The target is the Arabidopsis thaliana G-type lectin S-receptor-like serine/threonine-protein kinase SD3-1.

Target sequence: EIQLGSKLVVGENTLWVSNNGDFALGFFNPPGLLNRFSIGIWFNSNSIPYDQRKVVWVAGAGVVVSDNSSYFELTRNGELVLFDSLLGVPVWNSKTNRFSVSSALLRDDGNLVLLKDREEIVWQSFG

Starting antibody Fv, numbered sequentially along each chain: VH: QVQLQESGPGLVKPSQTLSLTCSFSGFSLSSRGYYVGWIRQPSGKGLEWLAHIYYSGSTSYNPSLKSRLTISKDTSKNQVSLKITSVTAADTAVYFCARVRYDWFRGYSSMDVWGQGTLVTVSS VL: DIQMTQSTSSLSASVGDRVTITCRASQSISNYLSWYQQKPGKAVKLLIYDASNLETGVPSRFSGSGSGTDYTLTISSLQQEDFATYFCQQYDNYPLTFGQGTKLEIK

A model of the two together, with the target as the first chain:
Amino acid sequence: EIQLGSKLVVGENTLWVSNNGDFALGFFNPPGLLNRFSIGIWFNSNSIPYDQRKVVWVAGAGVVVSDNSSYFELTRNGELVLFDSLLGVPVWNSKTNRFSVSSALLRDDGNLVLLKDREEIVWQSFG
Amino acid sequence: QVQLQESGPGLVKPSQTLSLTCSFSGFSLSSRGYYVGWIRQPSGKGLEWLAHIYYSGSTSYNPSLKSRLTISKDTSKNQVSLKITSVTAADTAVYFCARVRYDWFRGYSSMDVWGQGTLVTVSS
Amino acid sequence: DIQMTQSTSSLSASVGDRVTITCRASQSISNYLSWYQQKPGKAVKLLIYDASNLETGVPSRFSGSGSGTDYTLTISSLQQEDFATYFCQQYDNYPLTFGQGTKLEIK
């Protein structure tokens, strides 16, 4: 379960992982781009090379940020925000600041959900 | 042992198409983490990147040459080919192929293994 | 296009010397920079990637440093086999571009 204030940073190779380990959410470099990174959810199997893993969702339909400690954060206001630190601006957010989000969960089906009261889904990636 | 070897015609007449082949061993484009790219070096001059190809078919070309370049692969033969159309004397160079390391999290890294190069001369 | 400039085209040194080779980018390249060694009749060899990371199998006398637009390759105690041409290369943005090279010659 992902708490408010949790953050992923380009280059730190940290992931949000589903409880059963089958899906991961993190930064990746879309093939064919230089110094450009997307947030995606993919199948998290040790037997499949990363470049063959299926990306099942990408934040903002594939918006990208540069390396420079750009980040993806579940803010204390309950928003998912993808921030480009080189440009100094957010490039995407979930627009959930009024939804009383208490936490996020990457479910075992690969769906990223934002929860109210740790149980009610108020936003989801597979919408 | 990772190895790459270029082969080409040696001599090509102006206006013709130059065809180059990179044969490699010790890795596969059907598996993790690599592009193959082409770089050239005219005599007494610096290196010029031409193109990359990934196992997925993704390609990138130097935009100054893009209209004349085609990169392709034959995964079953461990080969990558480059064609340059309408060659002139300016295309005379040593041509290298190289493996490019790609990392899912970091992206393109560097050209970690090179072939020894093949000279192509464009002359009447 | 990002221009890579190696201001010194030729450098003379003796075995045992400390040698530095510089490379300047026309804009910040965020440490997306590699150093290569080229010898006649030999395949080009990767020495340093990501500005400062030593490639596996490269002797520890080689090191890379720098940030932003200014980068250096250092050989701490020059050996006979280090006489070669050295190129920097950026991979921050397409097209990929190389410095013109610095030839290191025996004094």

All structures, and all verdicts on whether binding rises, falls or holds, are computed rather than measured.

## Mutant 1

Q: What is the expected binding outcome of light-chain D to A at position 50 and L to F at 96?

A: Probably greatly diminished binding. Beforehand, light-chain D50 has no steady target contact and L96 only grazes target L34. The mutant cannot be placed reliably on the target, so contacts cannot show which mutation is responsible. The starting design remains the incumbent.

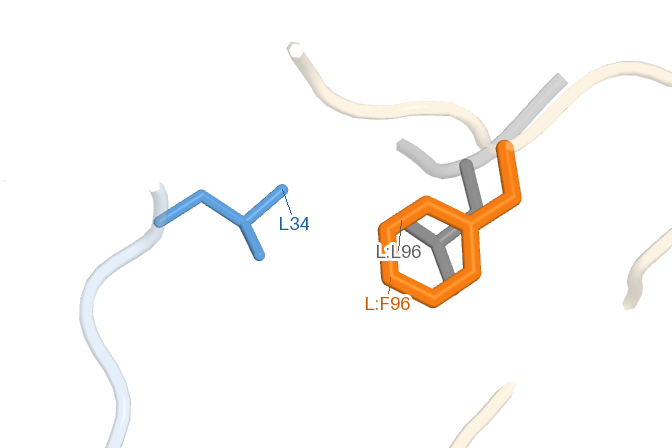
Light-chain L to F at position 96 is shown with the old side chain gray, the new one orange and target L34 blue. Dashes in these pictures mark polar contacts in a single prediction; some don't hold up in repeat predictions, and the text doesn't count them.

## Mutant 2

Q: Relative to the incumbent, does light-chain D to N at position 92 make a tighter or looser binder?

A: Tighter, by prediction. Both side chains at this CDR-L3 position hydrogen-bond to target N35 and rest against it, so the contacts do not explain the gain. Removing a negative charge may ease repulsion from target D67. This mutant becomes the incumbent.

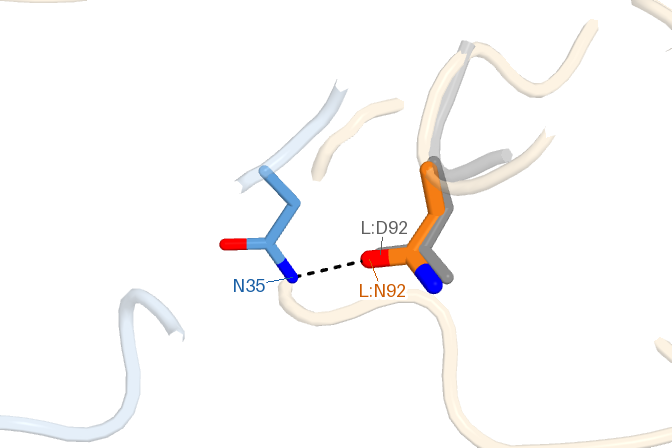
Light-chain D to N at position 92 appears with target N35.

## Mutant 3

Q: How do heavy-chain S to T at position 31, S to N at 60 and S to A at 110 affect affinity?

A: No discernible effect is predicted. Heavy-chain positions 31 and 60 still only brush target Q52 and G32, respectively, and 110 makes no lasting contact. Heavy-chain Y55 loses its hydrogen bond to the target D51 backbone without evident cost. The incumbent stays.

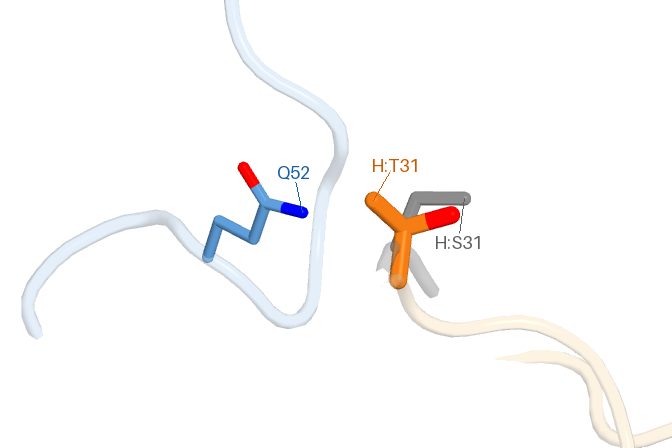
Heavy-chain S to T at position 31 appears with target Q52.

## Mutant 4

Q: What is expected from just heavy-chain S to T at position 31 and S to N at 60?

A: Probably unchanged binding. Both positions remain peripheral. Around target D51, heavy-chain R32 gains a hydrogen bond, while heavy-chain Y54 and Y55 lose theirs and W104 loses its packing. These contacts seem able to shift cheaply. Neither mutation is kept.

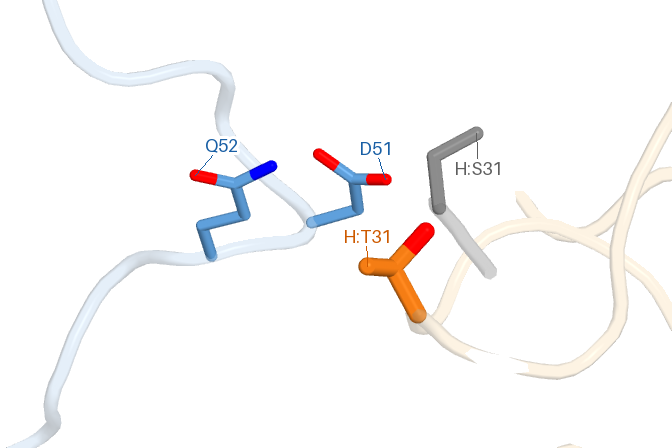
Heavy-chain S to T at position 31 appears with target D51 and Q52.

## Mutant 5

Q: Is binding tighter or looser with heavy-chain S to I at position 58 and S to A at 110?

A: Predicted to be tighter. In CDR-H2, heavy-chain S58 hardly reaches target G32, whereas isoleucine lies against target P31, whose nonpolar ring suits it. Heavy-chain A110 has no steady contact, and Y55 loses its bond to the target D51 backbone. Since the alanine makes no apparent difference between mutants 3 and 4, isoleucine is the likelier contributor, though it is not tested alone. Both mutations enter the incumbent.

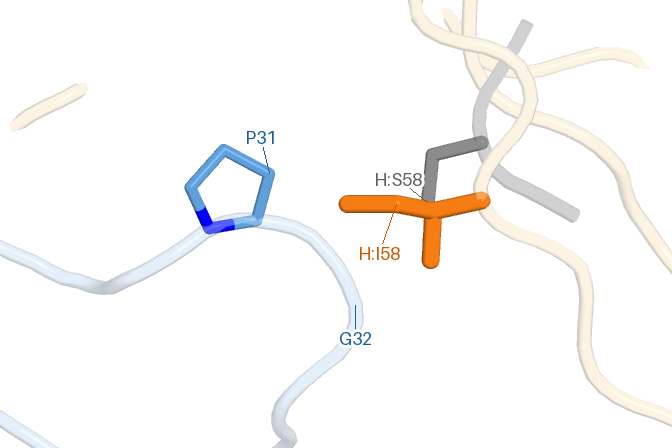
Heavy-chain S to I at position 58 appears with target P31 and G32.

## Mutant 6

Q: What happens to affinity with heavy-chain I to Y at position 58 and S to T at 109, plus light-chain N to D at 92?

A: Computed affinity decreases. Heavy-chain Y58 trades contact with target P31 for packing and a backbone hydrogen bond at target G32, while light-chain Y94 loses its own bond to that backbone. Heavy-chain T109 stays disengaged. Light-chain D92 keeps the contacts with target N35 but reverses an earlier gain, so the tyrosine cannot be singled out. The incumbent stands.

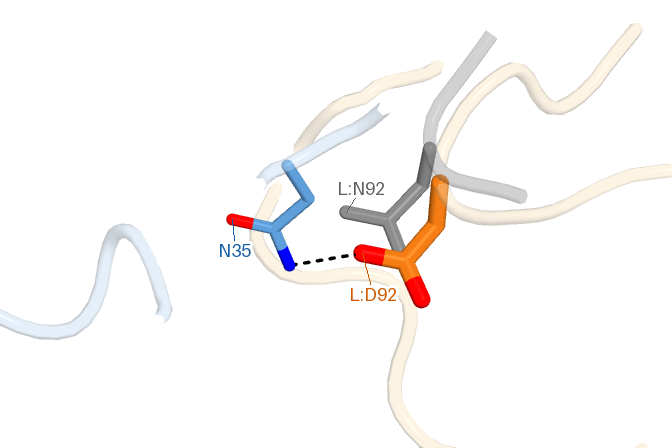
Light-chain N to D at position 92 appears with target N35.

## Mutant 7

Q: What is the expected outcome of light-chain L to Y at position 96?

A: Probably unchanged binding. Tyrosine packs against target L34, which leucine only skims. Other contacts form too, but heavy-chain Y54 and I58 leave target P31, and heavy-chain Y35 loses its bond to target G32, perhaps cancelling the gains. An aromatic ring can evidently fit here, which casts suspicion on the alanine in mutant 1. The incumbent stays.

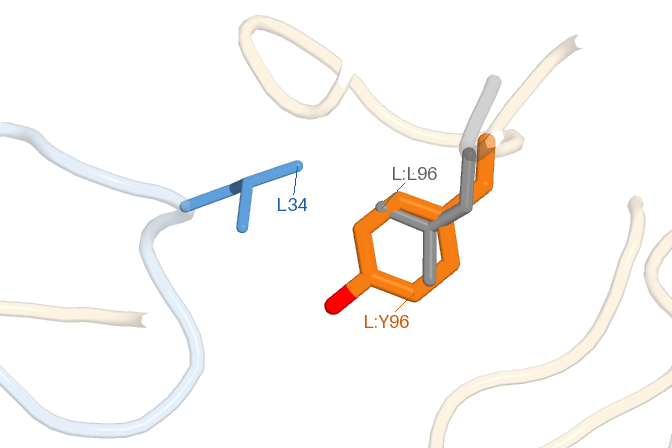
Light-chain L to Y at position 96 appears with target L34.

## Mutant 8

Q: Do heavy-chain L to F at position 29, S to T at 31 and S to E at 109 tighten or loosen binding?

A: Neither; modelled affinity matches the incumbent's. Heavy-chain T31 hydrogen-bonds to target Q52 through its own backbone, while positions 29 and 109 form no steady contacts. Among other packing shifts, heavy-chain Y102 gains target D51 and heavy-chain F105 loses target L15. Nothing is carried forward.

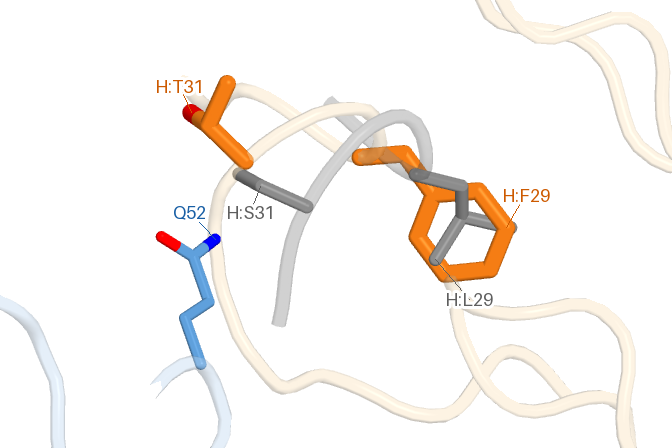
Heavy-chain S to T at position 31 and L to F at 29 appear with target Q52.

## Mutant 9

Q: How does affinity respond to heavy-chain R to S at position 32, G to S at 37 and S to N at 60, plus light-chain S to T at 30?

A: No discernible change is computed. Shortening heavy-chain R32 removes its packing against target P49 and D51, while light-chain T30 gains a hydrogen bond to target N35, possibly compensating. Heavy-chain positions 37 and 60 still make little or no contact. The incumbent remains.

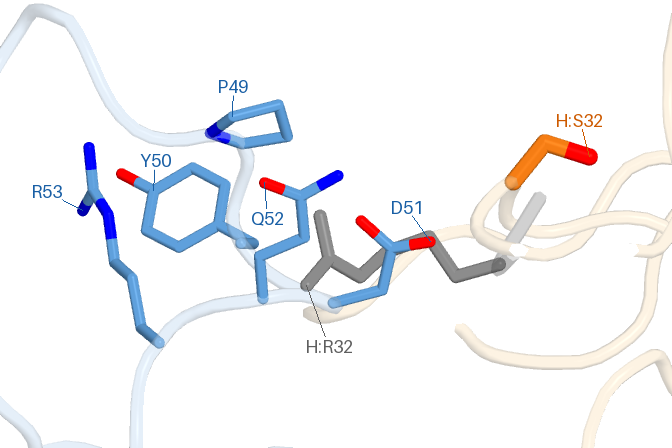
Heavy-chain R to S at position 32 appears with target P49 through R53.

## Mutant 10

Q: What binding outcome is expected from heavy-chain L to F at position 29, R to S at 32 and S to E at 109?

A: Probably slightly improved binding. Heavy-chain S32 only brushes target D51 and Q52, replacing arginine's packing, and heavy-chain F29 and E109 have no steady contacts. Heavy-chain Y102 now meets target D51, and light-chain Y94 meets target G32. Mutant 8 gains those same contacts without benefit, so the cause is unclear. All three mutations join the incumbent.

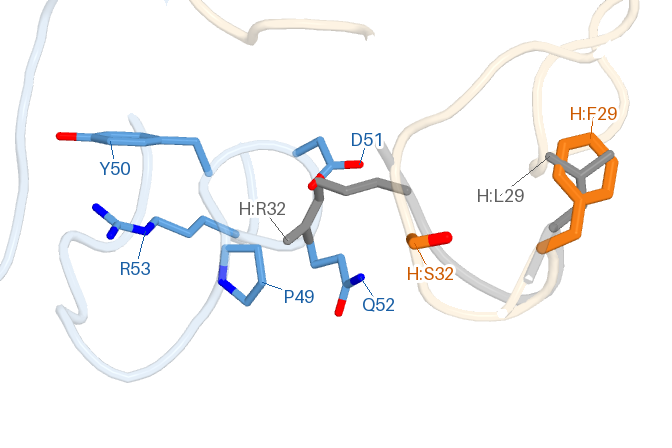
Heavy-chain R to S at position 32 and L to F at 29 appear with target P49 through R53.

## Mutant 11

Q: Is the binder tighter or looser with heavy-chain Y to K at position 55 and F to M at 105?

A: Looser, by prediction. Heavy-chain K55 forms a salt bridge with target D51, which tyrosine only grazes. In CDR-H3, heavy-chain M105 retains target N13, L15 and Y50 but loses W42, suggesting that a flat ring suits this aromatic patch better. Heavy-chain R106 also loses its salt bridge to target D67, and heavy-chain Y102 loses some packing. Either mutation could be responsible, and neither is kept.

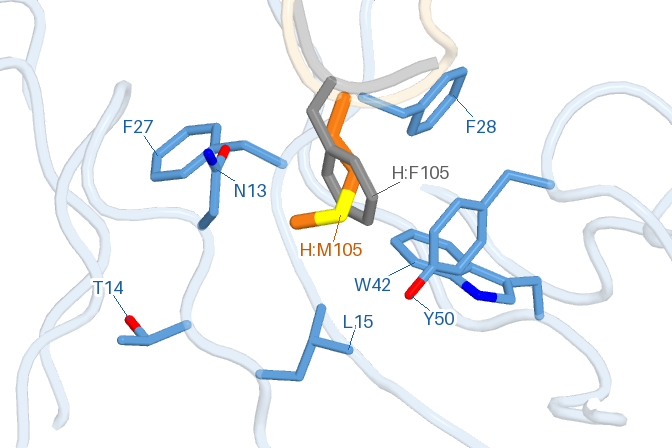
Heavy-chain F to M at position 105 appears with target residues including N13, L15, W42 and Y50.

## Mutant 12

Q: What does heavy-chain S to T at position 31 do to affinity on its own?

A: Nothing discernible is predicted. Both residues hydrogen-bond to target Q52 through their own backbone, which plausibly makes the extra methyl group irrelevant. The incumbent stays.

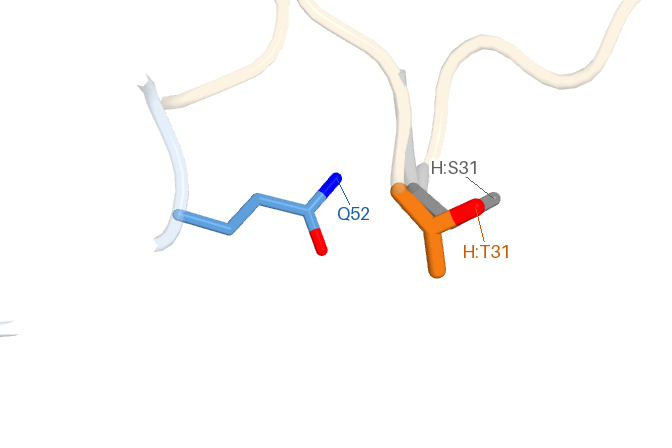
Heavy-chain S to T at position 31 appears with target Q52.

## Mutant 13

Q: What is the expected outcome of heavy-chain S to H at position 32?

A: Probably unchanged binding. Unlike serine, histidine nestles against target P49, D51 and Q52 and hydrogen-bonds to the last. However, heavy-chain S31 loses its bond to target Q52, and heavy-chain Y102 and F105 lose some packing, so this looks like an even trade. Serine is retained.

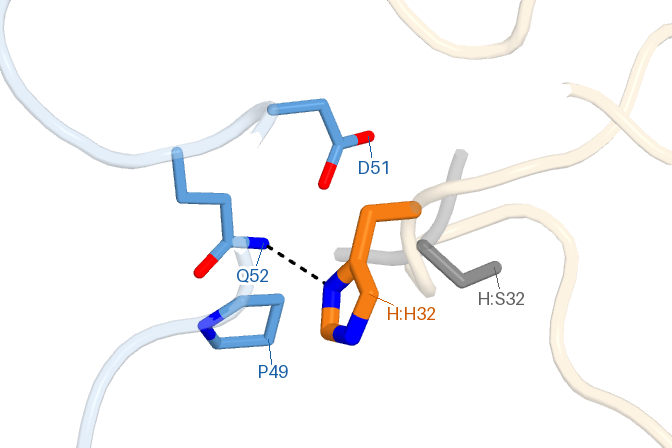
Heavy-chain S to H at position 32 appears with target P49, D51 and Q52.

## Mutant 14

Q: Against the present incumbent, do heavy-chain S to T at position 31 and S to N at 60 tighten or loosen binding?

A: Neither; predicted affinity is about the same. Heavy-chain T31 preserves the bond to target Q52. Heavy-chain N60 turns a glancing contact into a hydrogen bond with the target G32 backbone, perhaps merely replacing a bond to water. The incumbent stands.

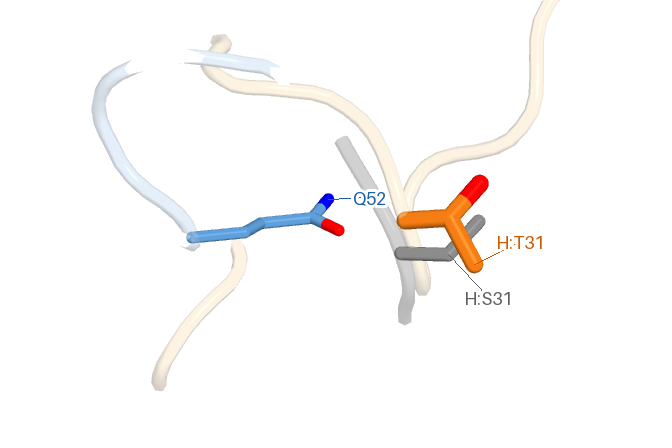
Heavy-chain S to T at position 31 appears with target Q52.

## What the predictions favor

The best design is mutant 10, predicted to bind far better than the start: VH: QVQLQESGPGLVKPSQTLSLTCSFSGFSFSSSGYYVGWIRQPSGKGLEWLAHIYYSGITSYNPSLKSRLTISKDTSKNQVSLKITSVTAADTAVYFCARVRYDWFRGYEAMDVWGQGTLVTVSS VL: DIQMTQSTSSLSASVGDRVTITCRASQSISNYLSWYQQKPGKAVKLLIYDASNLETGVPSRFSGSGSGTDYTLTISSLQQEDFATYFCQQYNNYPLTFGQGTKLEIK

It carries light-chain N92 and heavy-chain F29, S32, I58, E109 and A110.

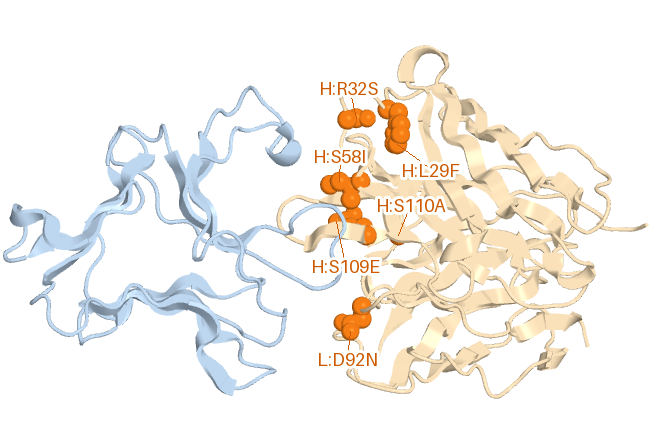
The final complex shows the target in pale blue, the binder in pale orange and side chains changed from the start as orange spheres.

The modelled interface centres on aromatic residues in CDR-H3. Heavy-chain W104 lies against target F28, W42, Y50, D51 and V55, and heavy-chain F105 against target N13, L15, W42 and Y50. Heavy-chain Y102 and W104 hydrogen-bond to the target N29 backbone. Target D67 pairs with positively charged heavy-chain R106 and hydrogen-bonds to light-chain Y32.

Along the target loop from P31 to N35, the predictions favor nonpolar heavy-chain I58 against the proline and a neutral amide at light-chain 92 beside the asparagine. Tyrosines cover the stretch between: heavy-chain Y35 and light-chain Y94 bond to the target G32 backbone, and heavy-chain Y108 rests on target L34.

The predictions argue against aspartate at light-chain 92, light-chain A50 combined with F96, and heavy-chain K55 combined with M105. Extra hydrogen bonds from heavy-chain positions 31, 32 and 60 bring no clear predicted gain.